# Substitutions in a minibinder against a putative acetyltransferase

The target is a putative acetyltransferase from Pseudomonadota.

Target sequence: MIQIRNEIRPIRNEDTETLVAIWLEASQFAHSFLGQERLQLQSEQVRDIYLKQAENWVILENGQPAGFIGLMDQFIGGLFIDTKIHGKGLGRQLLDHALELKKTLSLEVYALNTQAHSFYLRNGFTETARDPQDGEGLPFEVIHMSRDL

Starting binder sequence: MKRVSDEEARRLIVEYGAEIPVLYKELLELLKDRPGKVARVRRLKAEFEEAAAEALAAGDVNQAAKEHNIFYLTLLFLIGLYSGKVPSIMMAGG

The two are predicted to dock like this:
């Protein structure tokens, strides 16, 4: 497949509800172990806090938001792709964009999110630590990862 | 934040109002050597104060409580980030 280069731009206010929907649908698939109630609560915090405080870059498909990466300095706070869009390398394109901007990236991923963990390994990240609990103390193992340009 | 009774909203405003100054001071201390970030945090505080005052002037105590809740959680988020305790909302997906 020939790789198509998608437009990447900073978040705009009008993107908010589309990005929250992308975040929630992807998280319901990948983070189902957290439970629907917790995911719904987190989606409100994504809308009200994370999308406003992070440096967010939006990738477009046919002129519409198709995914985003949220950065706090060199930390990836989230990387989410519309679950209905596949085979276009959108996640890698967002990672490449962030790596070029920051030179070093780090993140935390749930061990139960095996797709995301594998994705970061394929994209040059290495594990640096594991915690048996998440940041709220729930018994979901968290893997710390990093990559240098 | 879900809507609550006006009585509960007023209680939350009081509770957040007591905690926000403590967290704000803690965040400014964490960022004391980063003037650009300090300026941003001061703007966030001013925006919160304006939004909360507008909601109270309109008689919408629930909206004022929501503004307090959002700013309170924003302060916790930023304190966690800059003290090296990454909030759980920041788990990378893919």

All structures and changes in binding described here are computed predictions, not measurements.

## L78F

Binder Leu78, in helix 3, only grazes target Gln53 and Met72. The L78F variant is predicted to gain affinity and becomes the incumbent. Phe78 packs against both residues, probably because its larger ring spans a gap that leucine leaves open. Binder Phe77 gives up target Gln53, while binder Lys85 reaches target Gly135.

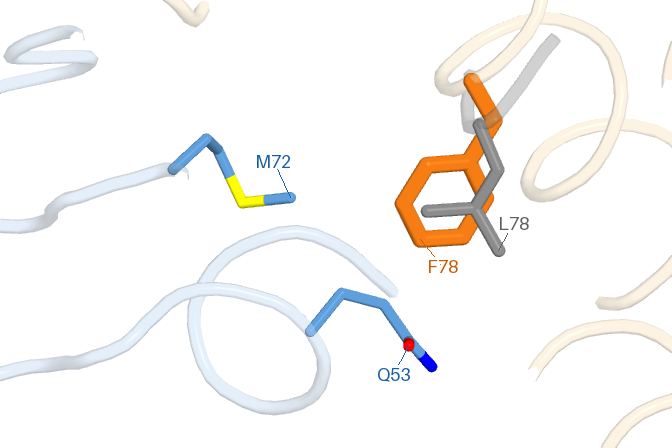
L78F beside target Gln53 and Met72, with the old side chain gray, the new one orange and target residues blue. Throughout, dashed lines are the polar contacts of just the one model drawn; only those that persist from model to model count as bonds in the text.

## M91Q

Met91, in the binder's C-terminal loop, lies against target Glu108, Tyr110 and Val142. Carrying M91Q, the binder is expected to attach about as firmly, and the incumbent stays. Gln91 hydrogen-bonds to Glu108 but leaves Val142, so the polar gain may offset the lost packing.

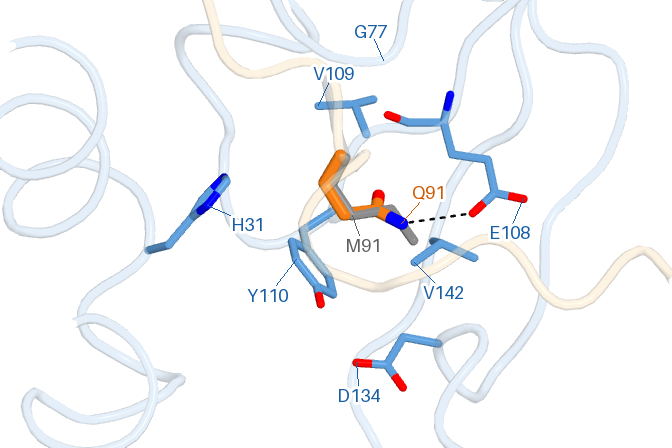
M91Q among target Glu108, Tyr110 and Val142.

## M1E/S88H/A92Y

Binder Met1 brushes target Asp48. In the C-terminal loop, Ser88 hydrogen-bonds to target Gln42, Tyr110 and Glu136, while Ala92 rests on target Leu107 and Tyr120 and pairs with the Glu108 backbone. Introduced together, M1E/S88H/A92Y severely compromise predicted affinity. The binder shifts: Glu1 has no lasting contact, His88 bonds to target Glu108, and Tyr92 meets target Ala26, Ala30 and Phe80 without the backbone pairing. Tyrosine may be too large for the alanine site, though its effect is not isolated.

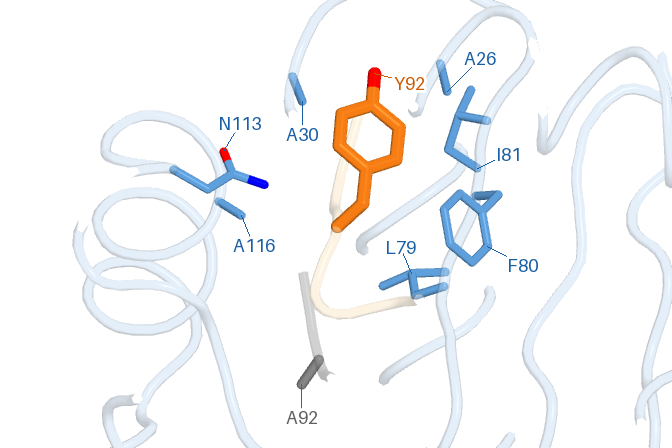
A92Y near target Ala26, Ala30 and Phe80, with the old binder overlaid on the new pose.

## P87I

Pro87, in the binder's loop, has only marginal contact with target Glu136. The predicted verdict on P87I is a greatly impaired binder. Ile87 scarcely reaches target Glu108, the pose moves, and binder Ser88 loses hydrogen bonds to target Gln42 and Glu136. Proline's restricted backbone probably helps position its neighbours.

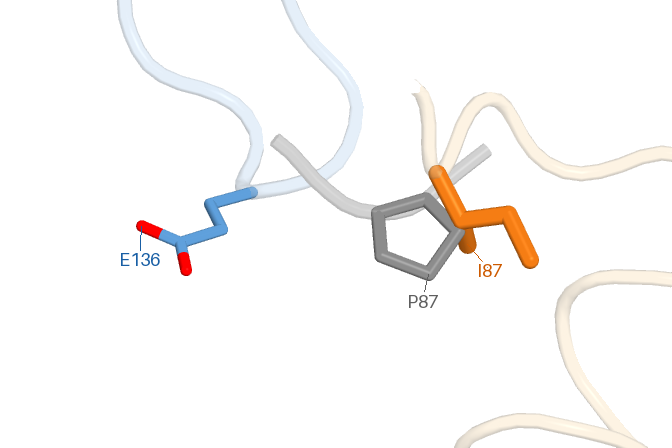
P87I beside target Glu136.

## L44R/L73M/A92L

Binder Leu44 (helix 2) contacts target Gln53, Leu73 (helix 3) contacts target Ile49, and Ala92 sits against target Leu107 and Tyr120. In the model, L44R/L73M/A92L greatly weakens binding. Arg44 keeps Gln53, Met73 makes little contact, and Leu92 additionally reaches target Ile76, Gly77 and Gly78. However, the binder shifts, breaking hydrogen bonds from its Arg40 to target Gln53 and its Gly93 to target Tyr120. Crowding at position 92 is one possible cause.

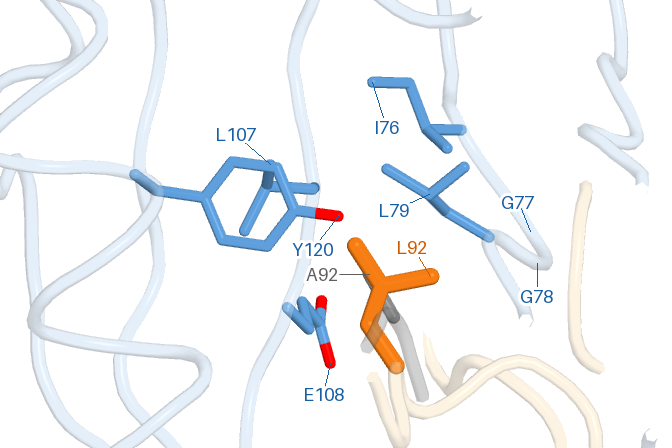
A92L among target Ile76, Gly77, Gly78, Leu107 and Tyr120.

## F78W

Binder Phe78 lies against target Gln53 and Met72. The F78W variant roughly keeps its predicted affinity and is not carried forward. Trp78 retains Met72 and hydrogen-bonds to Gln53, suggesting that either aromatic ring covers this patch adequately.

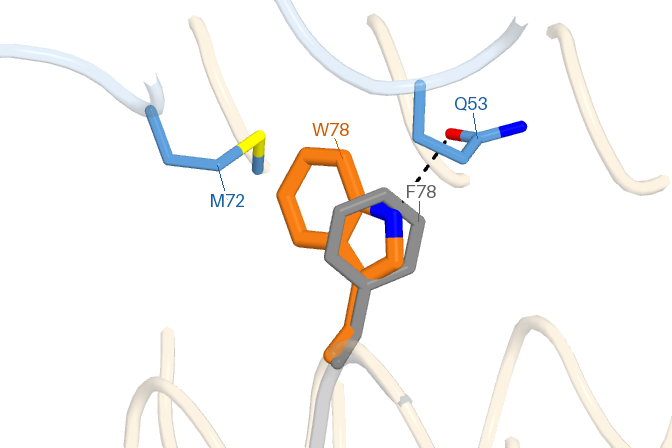
F78W beside target Gln53 and Met72.

## S88R/G93W/G94T

Binder Ser88 bonds to target Gln42, Tyr110 and Glu136, while the backbones of the terminal Gly93 and Gly94 bond to target Tyr120 and Leu79, respectively. Carrying S88R/G93W/G94T, the binder is expected to attach less firmly. In a displaced pose, Arg88 forms a salt bridge with target Glu108, Trp93 meets target Gly91, Ala116 and Phe119, and Thr94 bonds to the backbone of target Ile81. These contacts apparently fail to repay the loss of the original hydrogen bonds.

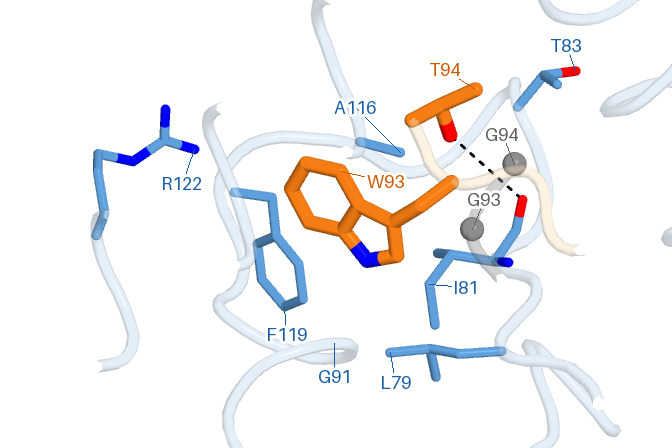
G93W/G94T near target Leu79, Ile81, Ala116 and Phe119.

## V86I/M91Q

In the binder's loop, Val86 contacts target Phe75 and Glu108, and Met91 contacts target Glu108, Tyr110 and Val142. Introducing V86I/M91Q gives a sharply reduced computed affinity. Ile86 keeps its partners and Gln91 bonds to Glu108, but backbone bonds from binder Ser88 to target Glu136 and binder Gly94 to target Leu79 disappear. Since M91Q alone is about neutral, V86I or the combination is implicated, perhaps because extra bulk at 86 distorts the loop.

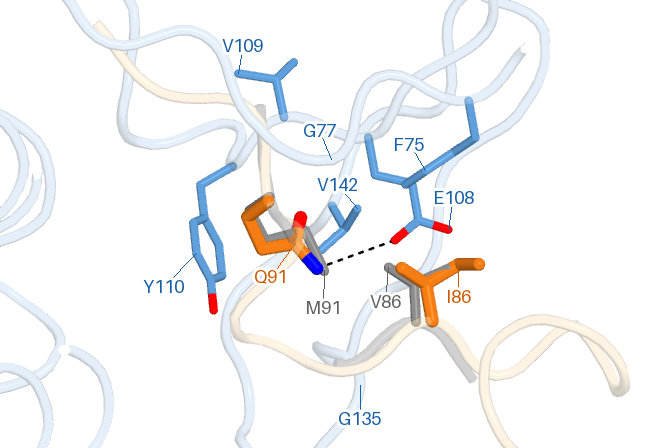
V86I/M91Q near target Phe75, Glu108, Tyr110 and Val142.

## L44Y/L73I

The binder's helical Leu44 and Leu73 rest on target Gln53 and Ile49, respectively. For L44Y/L73I, the modelled verdict is a much poorer binder. Tyr44 hardly touches Gln53, whereas Ile73 keeps Ile49 and adds target Gln45; binder Lys85 leaves target Gly135. These modest changes do not explain so large a loss.

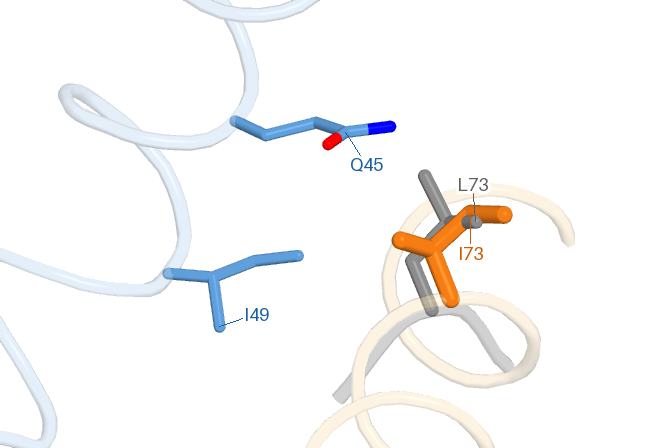
L73I beside target Gln45 and Ile49.

## M90L/G94Q

In the binder's loop, Met90 touches target Tyr50, Met72, Phe75 and Gly77, and Gly94 pairs with the backbone of target Leu79. M90L/G94Q strengthens predicted binding, and both substitutions join L78F in the incumbent. Leu90 keeps only Tyr50 and Gly77, while Gln94 preserves the backbone pairing and adds packing against target Ala116 and Phe119. The gain may come from this added surface, from leucine's lower flexibility, or from both.

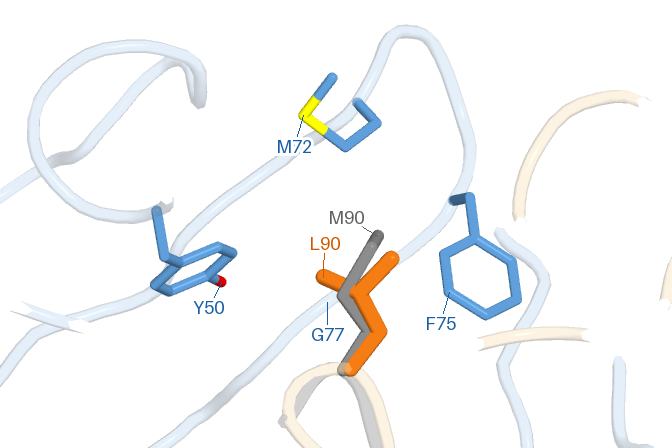
M90L among target Tyr50, Met72, Phe75 and Gly77.

## M91K

Binder Met91 still lies across target Glu108, Tyr110 and Val142. The M91K variant is predicted to keep about the same affinity, so the incumbent stands. Lys91 retains all three partners and forms a salt bridge with Glu108. Its long aliphatic stem probably stands in for methionine, while the cost of stripping water from the charges may cancel their attraction.

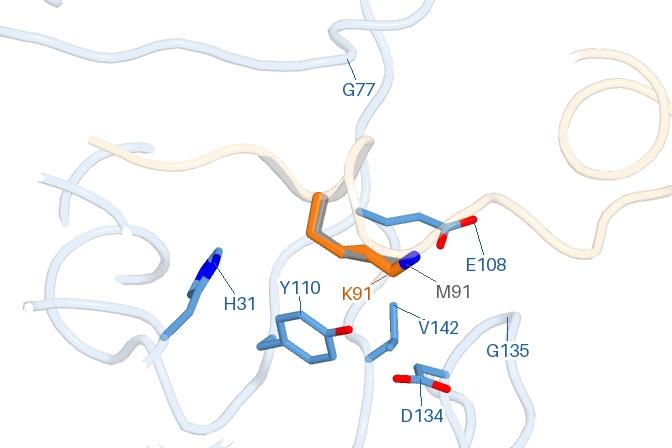
M91K among target Glu108, Tyr110 and Val142.

## I70M

Binder Ile70, in helix 3, leans on target Asp48. With I70M, the binder is expected to hold the target less firmly. Met70 still touches Asp48, but binder Thr74 loses target Ile49. A more flexible side chain may brace this part of the helix less well.

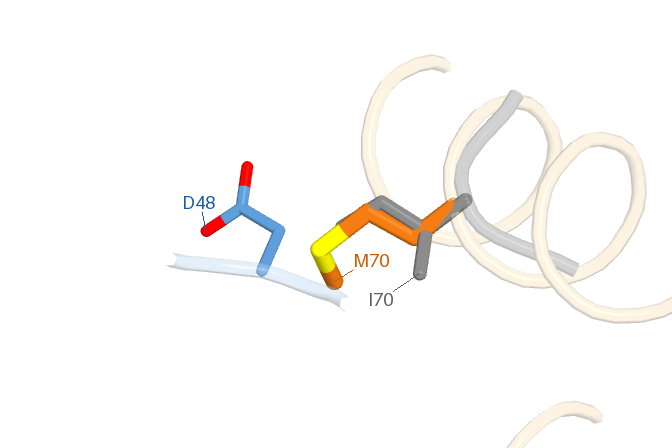
I70M beside target Asp48.

## F77I/P87K/L90I

Binder Phe77, in helix 3, covers target Ile49, Tyr50 and Met72. In the loop, Pro87 skims target Glu136 and Leu90 contacts target Tyr50 and Gly77. Introduced into the binder, F77I/P87K/L90I compromises predicted affinity. Ile77 keeps its partners and Lys87 forms a salt bridge with target Asp131, but the pose changes and Ile90 nearly disengages. A poor fit of β-branched isoleucine at 90 or the loss of proline could contribute.

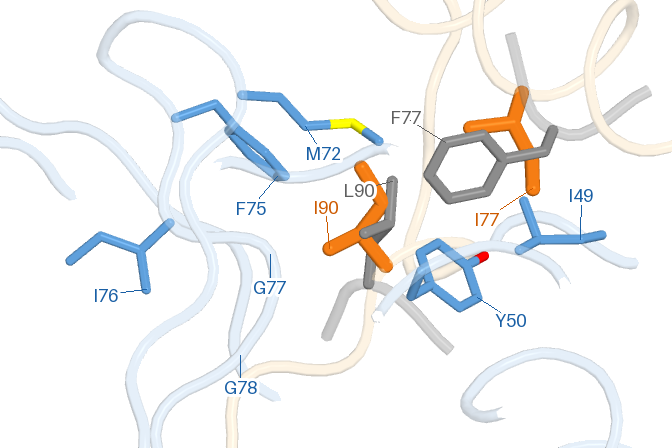
F77I/L90I near target Ile49, Tyr50, Met72 and Gly77.

## L90H

Binder Leu90 nestles against target Tyr50 and Gly77. The computed verdict on L90H is a severely impaired binder. His90 loses Tyr50 and only brushes target Gly77, Gly78 and Glu108, while binder Ser88 releases target Gln42. A flat, polar ring seems ill suited to a site that accepts leucine or methionine.

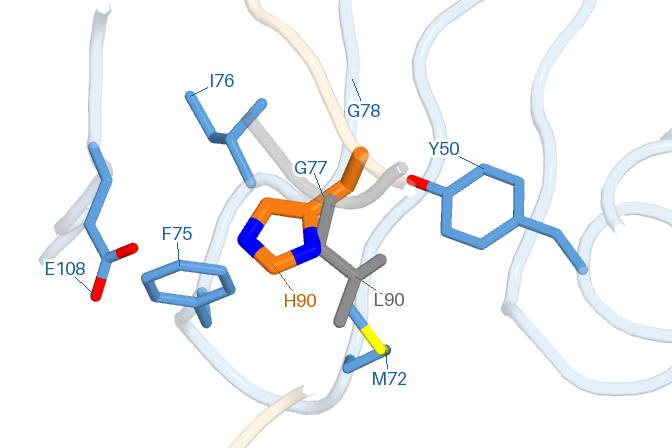
L90H among target Tyr50, Gly77, Gly78 and Glu108.

## R40M/P87A/A92S

Binder Arg40, in helix 2, hydrogen-bonds to the side chain and backbone of target Gln53. In the loop, Pro87 lies near target Glu136, and Ala92 contacts target Leu107, Glu108 and Tyr120. R40M/P87A/A92S greatly weakens predicted binding. The complex cannot be modelled reliably, so the new contacts are unknown. Losing arginine's hydrogen bonds, loosening the loop and placing a hydroxyl in a nonpolar site are all plausible causes.

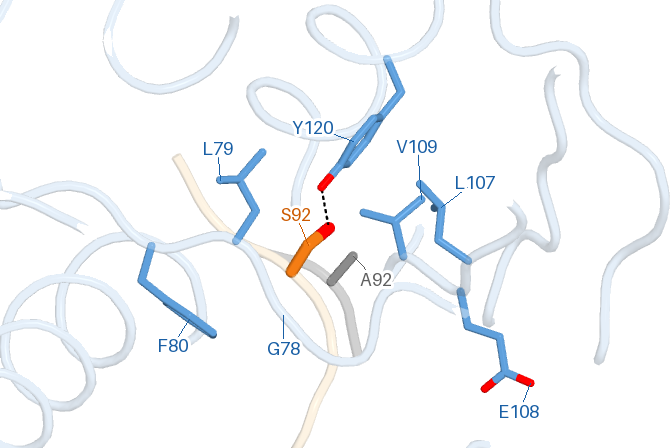
A92S near target Leu107, Glu108 and Tyr120.

## L90S/M91L

Binder Leu90 faces target Tyr50 and Gly77, and its neighbour Met91 faces target Glu108, Tyr110 and Val142. The L90S/M91L variant is predicted to lose much of its affinity. No trustworthy placement of the binder emerges. Removing nonpolar bulk at 90 would fit the L90H result, although M91L may also contribute.

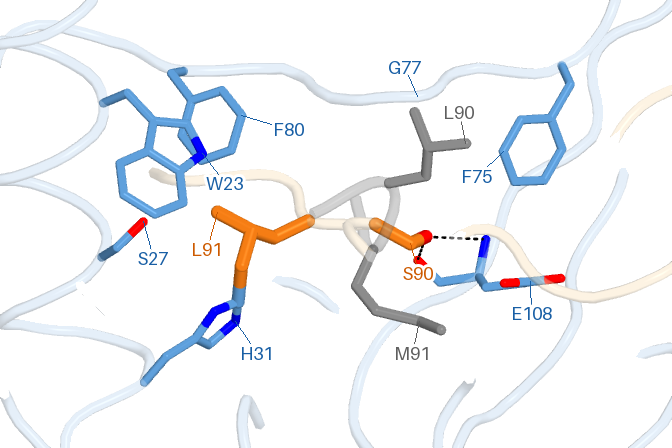
L90S/M91L near target Phe75, Gly77, Phe80 and Glu108.

## S88L/I89S

Binder Ser88 hydrogen-bonds to target Gln42, Tyr110 and Glu136, and the adjacent Ile89 rests on Gln42. Carrying S88L/I89S, the binder is expected to attach far less firmly. Both new residues make only glancing contacts, and as the binder moves, its Phe78 leaves target Met72. Reversing the polar and nonpolar character of this pair probably unseats the loop.

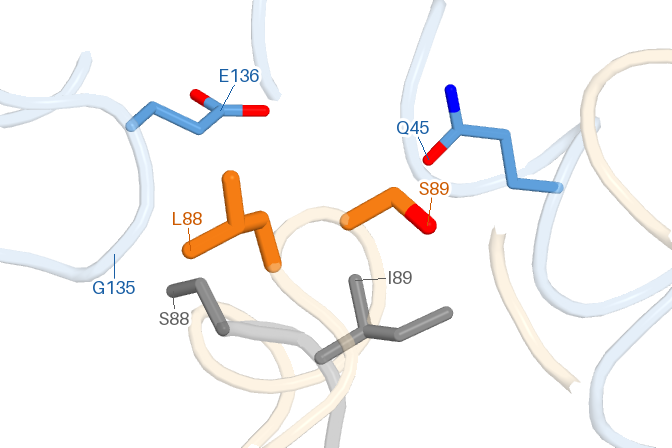
S88L/I89S near target Gln45, Gly135 and Glu136, with the old binder overlaid on the new pose.

## G36E/L81F/V86P

Binder Gly36 (helix 2) has no persistent target contact, Leu81 (helix 3) touches target Met72 and Phe75, and Val86 (loop) touches target Phe75 and Glu108. Together, G36E/L81F/V86P give an improved predicted affinity, and this variant becomes the incumbent. Glu36 stays unengaged, and Phe81 and Pro86 keep their predecessors' partners. Binder Ser88 gains hydrogen bonds to target Arg38 and Glu136 while losing that to Tyr110. The aromatic ring may cover its patch better and proline may stiffen the loop, but no substitution is tested separately.

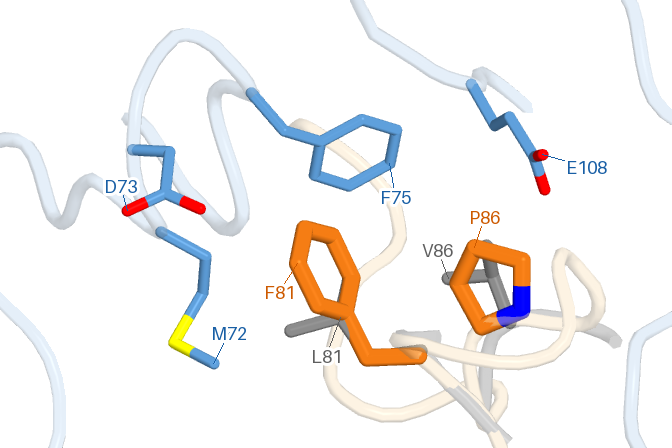
L81F/V86P near target Met72, Phe75 and Glu108.

## The final design

The best design carries G36E/L78F/L81F/V86P/M90L/G94Q. It is predicted to bind far better than the starting binder, and its interface is modelled with confidence.

Final sequence: MKRVSDEEARRLIVEYGAEIPVLYKELLELLKDRPEKVARVRRLKAEFEEAAAEALAAGDVNQAAKEHNIFYLTLLFFIGFYSGKPPSILMAGQ

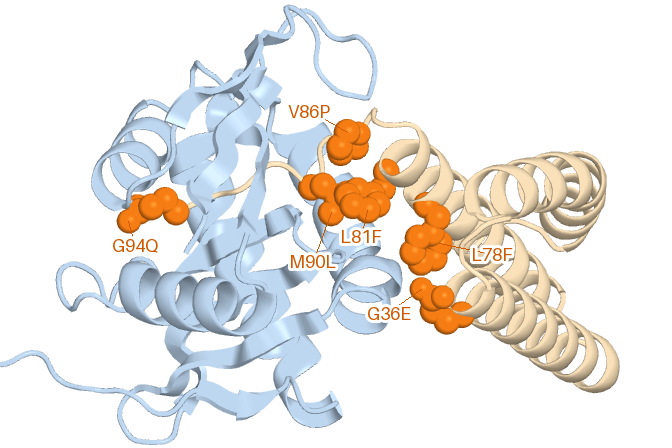
The final complex, with the target pale blue, the binder pale orange and side chains that differ from the start as orange spheres.

## What the predictions favor for this target

Along binder helix 3, the predictions favor broad nonpolar side chains: Phe77, Phe78 and Phe81 converge on target Met72 and between them cover target Ile49, Tyr50, Gln53 and Phe75. The benefit of an aromatic ring is isolated only at 78, where tryptophan serves about equally. Binder Thr74 extends this face, and position 70 prefers isoleucine to methionine. Basic binder residues supply the polar contacts, with Arg34 and Lys37 pairing with target Asp73, and Arg40 bonding to target Gln53.

The binder's C-terminal loop carries the rest of the interface. The favored pattern is proline at 87 and possibly 86, a small hydrogen-bonding serine at 88, a nonpolar leucine at 90 and a compact alanine at 92. The backbone of residues 92 to 94 bonds to target Glu108, Tyr120 and Leu79, and glutamine at 94 adds packing without disturbing this. Position 91 accepts long, flexible methionine, glutamine or lysine with little change in predicted affinity.

The predictions argue against replacing binder Pro87 or putting a polar residue at 90. Larger residues at 88 or 92, isoleucine at 86 and joint replacement of Leu44 and Leu73 also fare poorly, though only combined substitutions support this. Every variant that shifts the pose loses predicted affinity, even with a new salt bridge, so the favored changes are those that improve packing while leaving the loop and its backbone hydrogen bonds in place.